# Changing a nanobody against a Streptosporangiaceae sigma factor

The target is a sigma factor from Streptosporangiaceae, possibly just one domain of it.

Target sequence: MDPNDSFREFMAVHQQSLMRTAYLLTGDAHLAEDLLQSVLLKVLGRWPKLADVTSPQAYARKALVNQYIS

Starting nanobody, numbered sequentially rather than by an antibody scheme: QVQLQESGGGLVQAGGSLRLSCAASGRTDGRSMIGWFRKAPGKEREFVAAISMSSGRTYYADSVKGRFAFSRDNAKNTVYLQMNSLKPEDTAVYYCVALVLGYTDSGGSYYSAYWGQGTQVTVSS

All structures and binding effects described here are computed predictions, not measurements.

## 1. Position 29

The binder's Asp29, in CDR1, has no lasting contact with the target. Can the aspartate 29 to serine mutant out-bind the starting design, our first incumbent?

No, it is predicted to tie, so the incumbent stays. Serine makes no lasting contact either, suggesting that the charge here matters little.

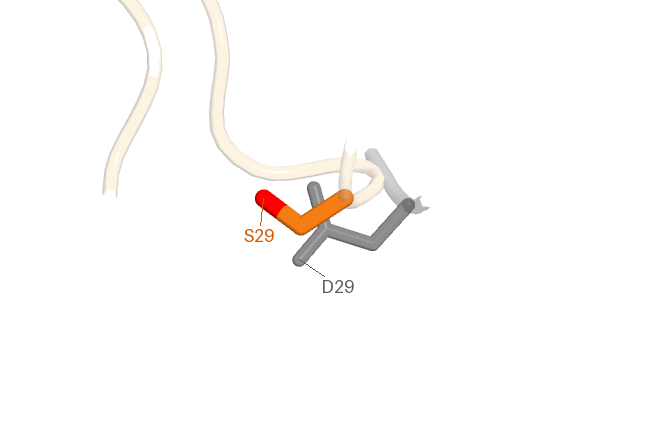
Aspartate 29 to serine, with the old side chain gray and the new one orange; target residues, blue in these close-ups, are too distant to appear. Dashes in these pictures mark polar contacts in a single prediction; some don't hold up in repeat predictions, and the text doesn't count them.

## 2. Positions 110 and 111

In the binder's CDR3, Tyr110 grazes the target's Gln15, while Tyr111 lies against Met11, Gln15, Gln37 and Leu40, hydrogen-bonding to both glutamines. Will changing tyrosine 110 to glutamate and tyrosine 111 to tryptophan weaken binding?

Yes, predicted binding is worse. Glutamate still grazes Gln15 and tryptophan keeps the packing, but the Gln37 bond disappears, as do the binder's Arg45 bonds to the target backbone. Losing tyrosine's hydroxyl may matter, though neither change is tested alone.

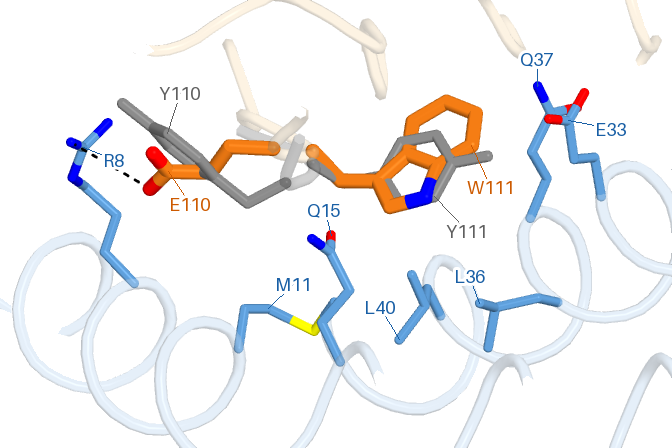
Tyrosine 110 to glutamate and tyrosine 111 to tryptophan, with target residues including Met11, Gln15, Gln37 and Leu40.

## 3. Positions 103 and 113

Also in CDR3, Tyr103 makes no steady contact and Ala113 touches the target's Leu44. Is binding worse or better with tyrosine 103 to glutamate and alanine 113 to leucine?

Better, by prediction, and both changes enter the incumbent. Glu103 makes no steady contact, while Leu113 meets the target's Phe7 and Leu44 and bonds through its backbone to Arg8. Leucine plausibly suits this greasy patch, but framework contacts also shift, and neither change can take sole credit.

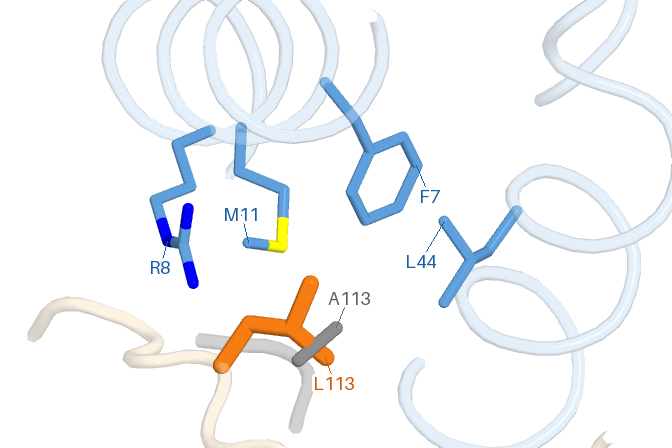
Alanine 113 to leucine, with the target's Phe7, Arg8, Met11 and Leu44.

## 4. Positions 31 and 59

Arg31 in CDR1 forms a salt bridge with the target's Glu33 and a backbone bond to Gln37; Tyr59 in CDR2 rests on the target's Ser38. Can arginine 31 to phenylalanine with tyrosine 59 to arginine beat the incumbent?

No, the mutant falls short in the prediction. Phe31 has no steady partner, Arg59 only brushes the target's Ser38 and Leu41, and the binder's Ser52 and Ser55 release the target's Asp34. Uncharged phenylalanine cannot form the salt bridge, but either change could be responsible.

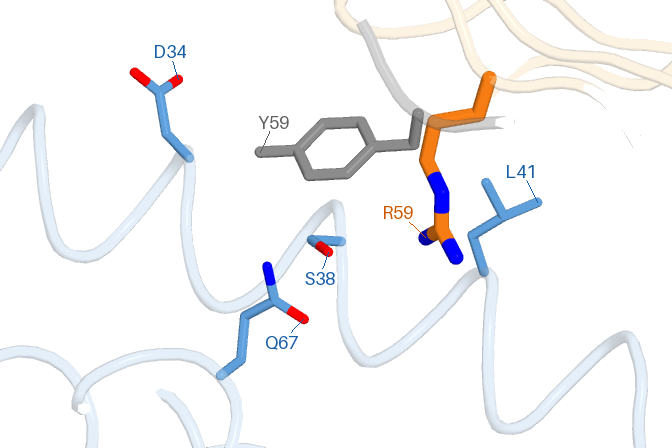
Tyrosine 59 to arginine, with the target's Asp34, Ser38, Leu41 and Gln67.

## 5. Position 34

The binder's Ile34, in CDR1, has no steady target contact. Is the isoleucine 34 to methionine mutant going to bind worse?

No, it is predicted to bind better and becomes the incumbent. Methionine has no steady contact either, but the framework's Phe37 and Phe47 now meet the target's Leu41, and Phe47 also reaches Lys42. The effect may be indirect, through the nanobody's internal packing.

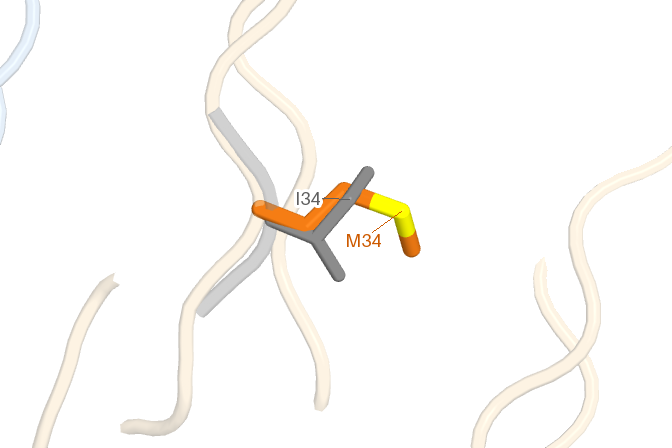
Isoleucine 34 to methionine, with no target residue near enough to draw.

## 6. Position 99

Leu99 in CDR3 nestles among the target's Met11, Gln37, Leu40 and Leu41. Is binding worse or better with leucine 99 to proline?

Far worse, in the model, so leucine stays. Proline keeps only Gln37 and Leu41. Its short ring probably cannot fill this largely hydrophobic site, and may also constrain the loop.

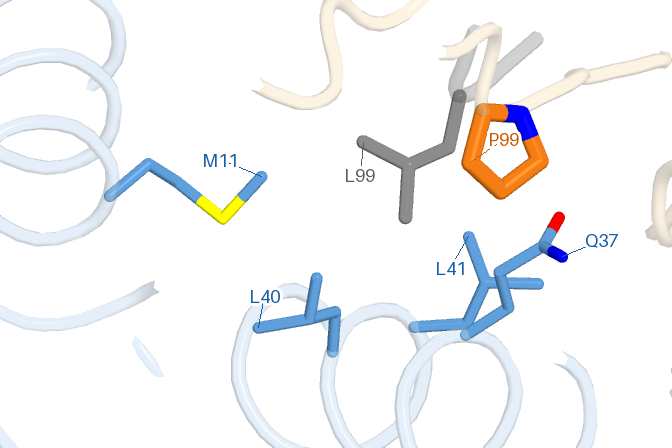
Leucine 99 to proline, with the target's Met11, Gln37, Leu40 and Leu41.

## 7. Positions 31 and 111

The binder's Arg31 pairs with the target's Glu33, and its Tyr111 spans Met11, Gln15, Leu36, Gln37 and Leu40. Can arginine 31 to alanine with tyrosine 111 to valine out-bind the incumbent?

No, it is predicted to fall far short. Alanine loses the salt bridge, valine reaches only Gln15, and the binder's Leu99 loses Met11 and Leu40. Both replacements seem too small, though their costs cannot be separated.

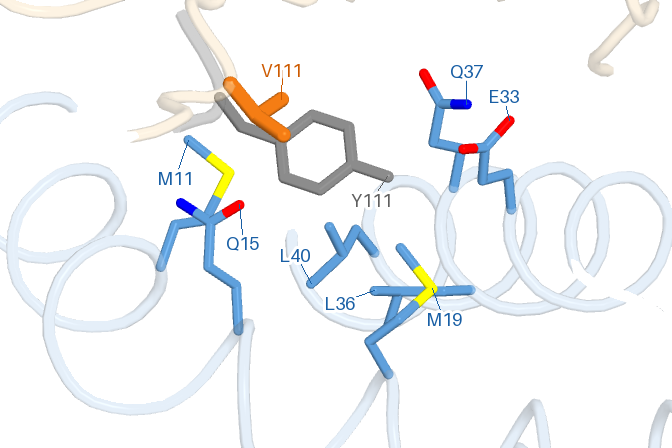
Tyrosine 111 to valine, with target residues including Met11, Gln15, Leu36, Gln37 and Leu40.

## 8. Position 113

The binder's Leu113 contacts the target's Phe7, Arg8 and Leu44. Is the leucine 113 to glycine mutant going to bind worse?

No, it is expected to bind about equally, and leucine stays. Glycine only skims the target's Asn4, Phe7 and Leu44, but the binder's Leu99 picks up Phe7 and its Val97 picks up Leu41. Neighbors may compensate, so leucine's side chain appears dispensable.

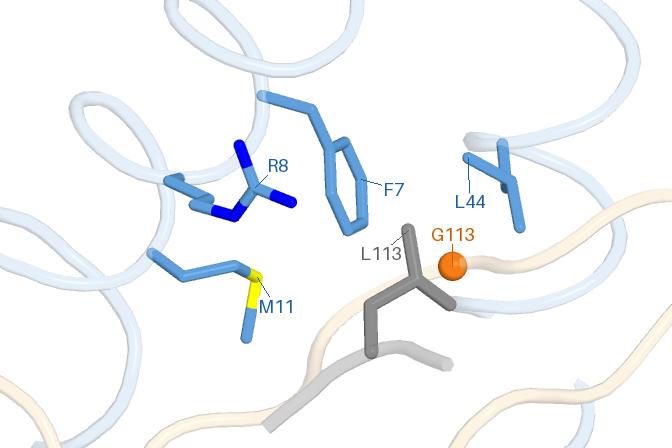
Leucine 113 to glycine, with the target's Phe7, Arg8, Met11 and Leu44.

## 9. Position 112

Ser112 in CDR3 has no lasting target contact. Is binding worse or better with serine 112 to aspartate?

Better, as computed, and aspartate joins the incumbent. It makes no lasting contact and no others change, so the contacts leave this gain unexplained.

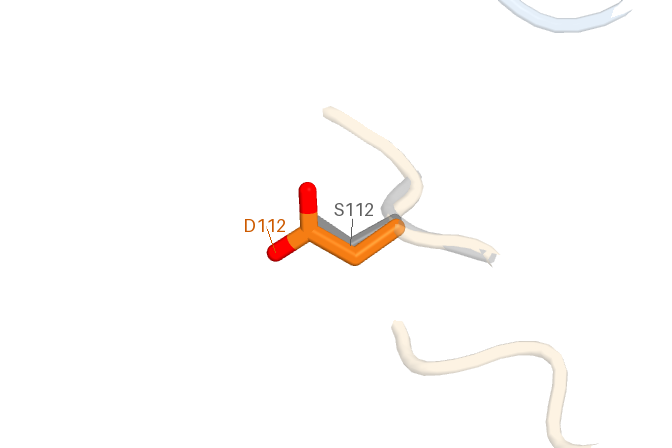
Serine 112 to aspartate, with no target residue close enough to show.

## 10. Position 99

The binder's Leu99 still sits among the target's Met11, Gln37, Leu40 and Leu41. Can the leucine 99 to isoleucine mutant beat the incumbent?

No, its predicted binding is far weaker. Isoleucine holds Leu40 and Leu41 but loses Met11 and Gln37. It is as large and greasy as leucine but branches nearer the backbone, so, as with proline, shape seems to be the problem.

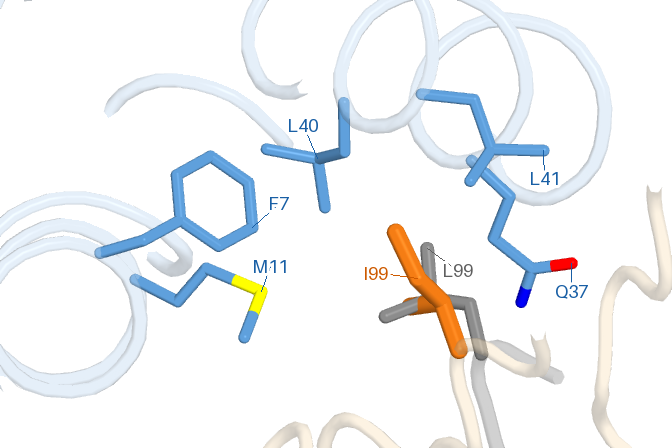
Leucine 99 to isoleucine, with the target's Phe7, Met11, Gln37, Leu40 and Leu41.

## 11. Position 59

The binder's Tyr59 now lies against the target's Ser38 and Gln67. Will tyrosine 59 to glutamine weaken binding?

Yes, the modelled binding is worse. Glutamine hydrogen-bonds to Ser38 but misses Gln67, and the binder's Phe37 and Phe47 come off the target's Leu41. The new bond apparently cannot replace a broad ring's packing.

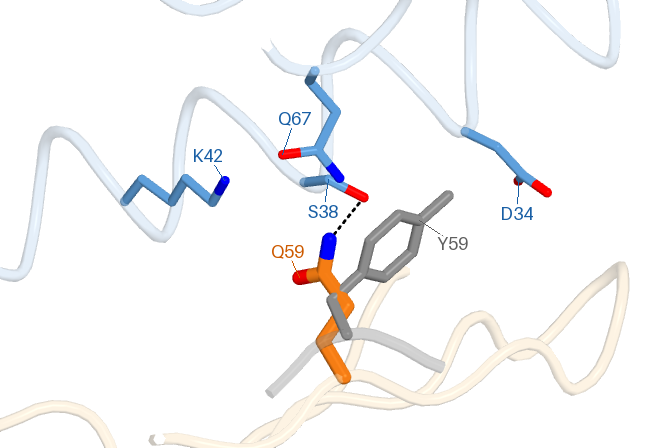
Tyrosine 59 to glutamine, with the target's Asp34, Ser38, Lys42 and Gln67.

## 12. Position 31

The binder's Arg31 forms its salt bridge with the target's Glu33. Is binding worse or better with arginine 31 to lysine?

Worse, the prediction says. Lysine keeps the bridge, but the binder's Leu101 loses touch with Glu33. Charge alone seems insufficient; arginine's longer reach and flat tip may position this region better.

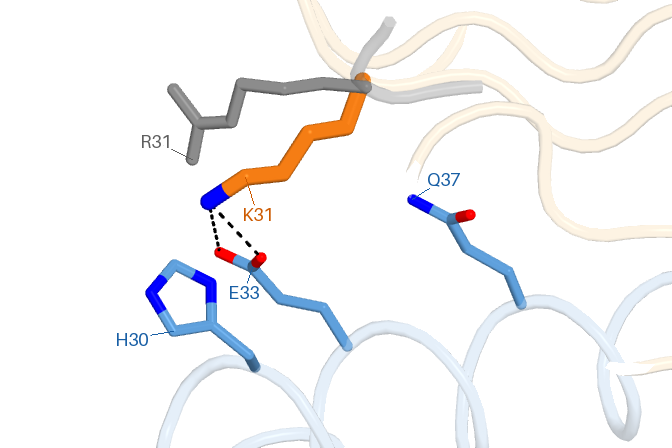
Arginine 31 to lysine, with the target's His30, Glu33 and Gln37.

## 13. Positions 54 and 55

In CDR2, Ser54 grazes the target's Asp34 and Ser55 hydrogen-bonds to it. Can serine 54 to arginine with serine 55 to arginine out-bind the incumbent?

No, the prediction is a tie, and the serines stay. Arg54 touches the target's His30 and pairs with Glu33, while Arg55 touches Leu31 and pairs with Asp34. These salt bridges may only repay the cost of desolvating and immobilizing long, charged side chains.

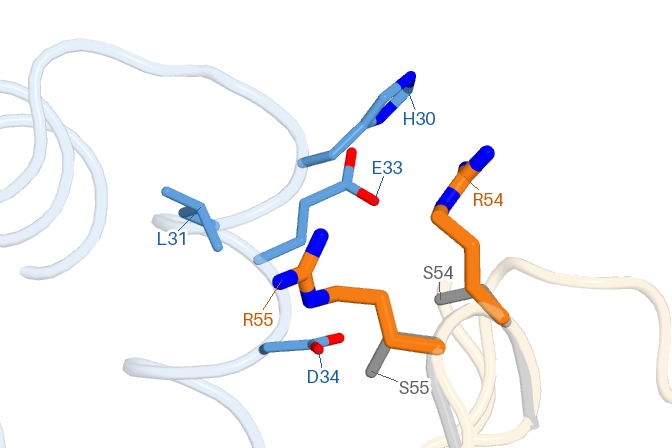
Serine 54 to arginine and serine 55 to arginine, with the target's His30, Leu31, Glu33 and Asp34.

## 14. Position 57

Arg57 in CDR2 only brushes the target's Asp34. Is the arginine 57 to serine mutant going to bind worse?

No, predicted binding is about equal, and the incumbent stands. Serine brushes Asp34 too, so the arginine probably contributes little despite the opposite charge nearby.

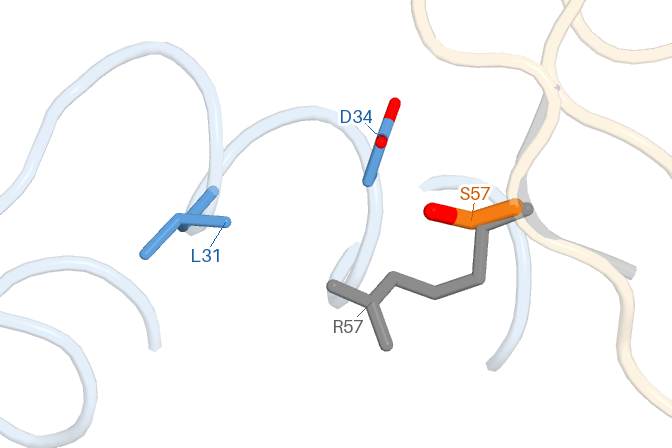
Arginine 57 to serine, with the target's Leu31 and Asp34.

## 15. Position 59

The binder's Tyr59 rests on the target's Ser38 and Gln67. Is binding worse or better with tyrosine 59 to leucine?

Worse, as modelled. Leucine trades both partners for the target's Lys42, and the binder's Phe47 loses Leu41 and Lys42. With glutamine also falling short, the site seems to prefer tyrosine's ring over polarity or greasiness alone.

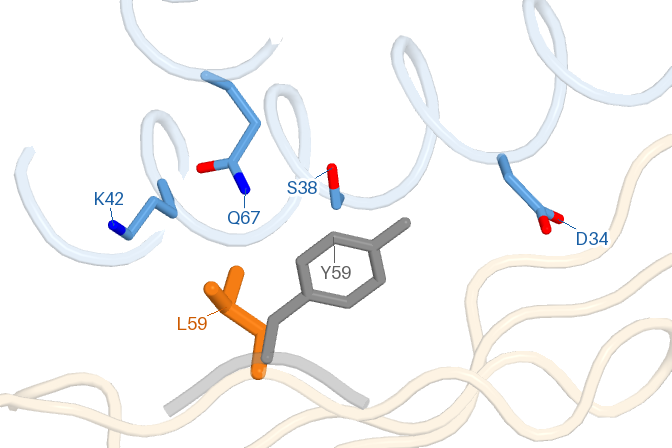
Tyrosine 59 to leucine, with the target's Asp34, Ser38, Lys42 and Gln67.

## 16. Position 113

The binder's Leu113 touches the target's Phe7 and Leu44, its backbone bonded to Arg8. Can the leucine 113 to tryptophan mutant beat the incumbent?

No, it is predicted to tie, so leucine remains. Tryptophan covers the target's Asn4, Phe7, Arg8 and Leu44, but the binder's Phe37, Phe47 and Leu99 each give up some packing. Since glycine also ties, size seems unimportant here.

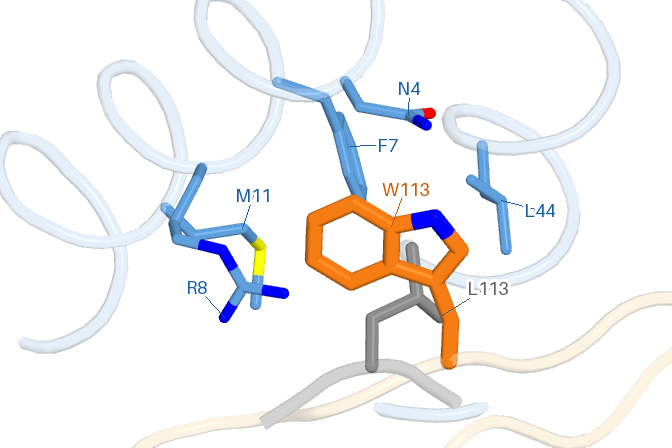
Leucine 113 to tryptophan, with the target's Asn4, Phe7, Arg8, Met11 and Leu44.

## 17. Position 50

Ala50 in CDR2 lightly touches the target's Leu41. Is the alanine 50 to tryptophan mutant going to bind worse?

Yes, much worse by prediction, and alanine stays. Tryptophan presses on the target's Ser38, Leu41 and Lys42, while the binder's Phe47 loses the latter two. The bulky ring probably crowds out a better fit.

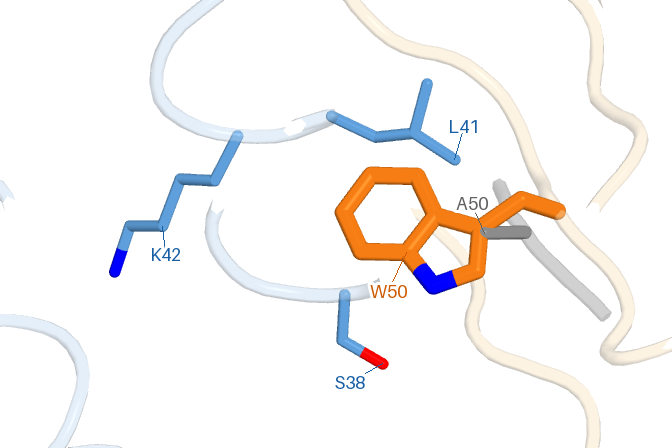
Alanine 50 to tryptophan, with the target's Ser38, Leu41 and Lys42.

## What this target wants

The best design carries isoleucine 34 to methionine, tyrosine 103 to glutamate, serine 112 to aspartate and alanine 113 to leucine. It is predicted to bind far better than the start, with a confidently modelled interface.

Final sequence: QVQLQESGGGLVQAGGSLRLSCAASGRTDGRSMMGWFRKAPGKEREFVAAISMSSGRTYYADSVKGRFAFSRDNAKNTVYLQMNSLKPEDTAVYYCVALVLGETDSGGSYYDLYWGQGTQVTVSS

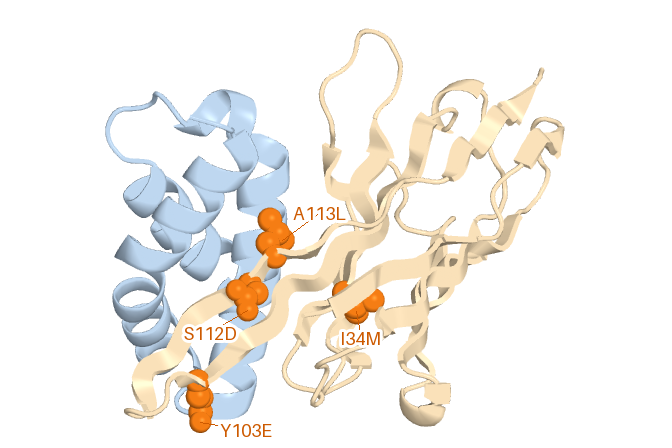
The final complex, with the target pale blue, the binder pale orange and the changed side chains as orange spheres.

The predictions favor a closely fitted hydrophobic center. The binder's Leu99 and Tyr111 share the target's Met11, Gln37 and Leu40, with tyrosine also hydrogen-bonding to Gln37, though it is never changed alone. The binder's Met33, Phe37, Phe47 and Trp115, all untested, cover the helical face around the target's Leu41 and Leu44.

Around that center, the predictions favor binder Arg31 opposite the target's Glu33, Tyr59 against Ser38 and Gln67, and a small residue at binder position 50. Serines at binder positions 52 and 55 bond to the target's Asp34. Met34 and Asp112 in the binder help without steady contact, while its positions 29, 54, 55, 57 and 113 tolerate the replacements tried.

The predictions argue against reshaping Leu99, replacing Tyr59, swapping Arg31 even for lysine, or crowding position 50. Extra contacts alone do not ensure better predicted binding.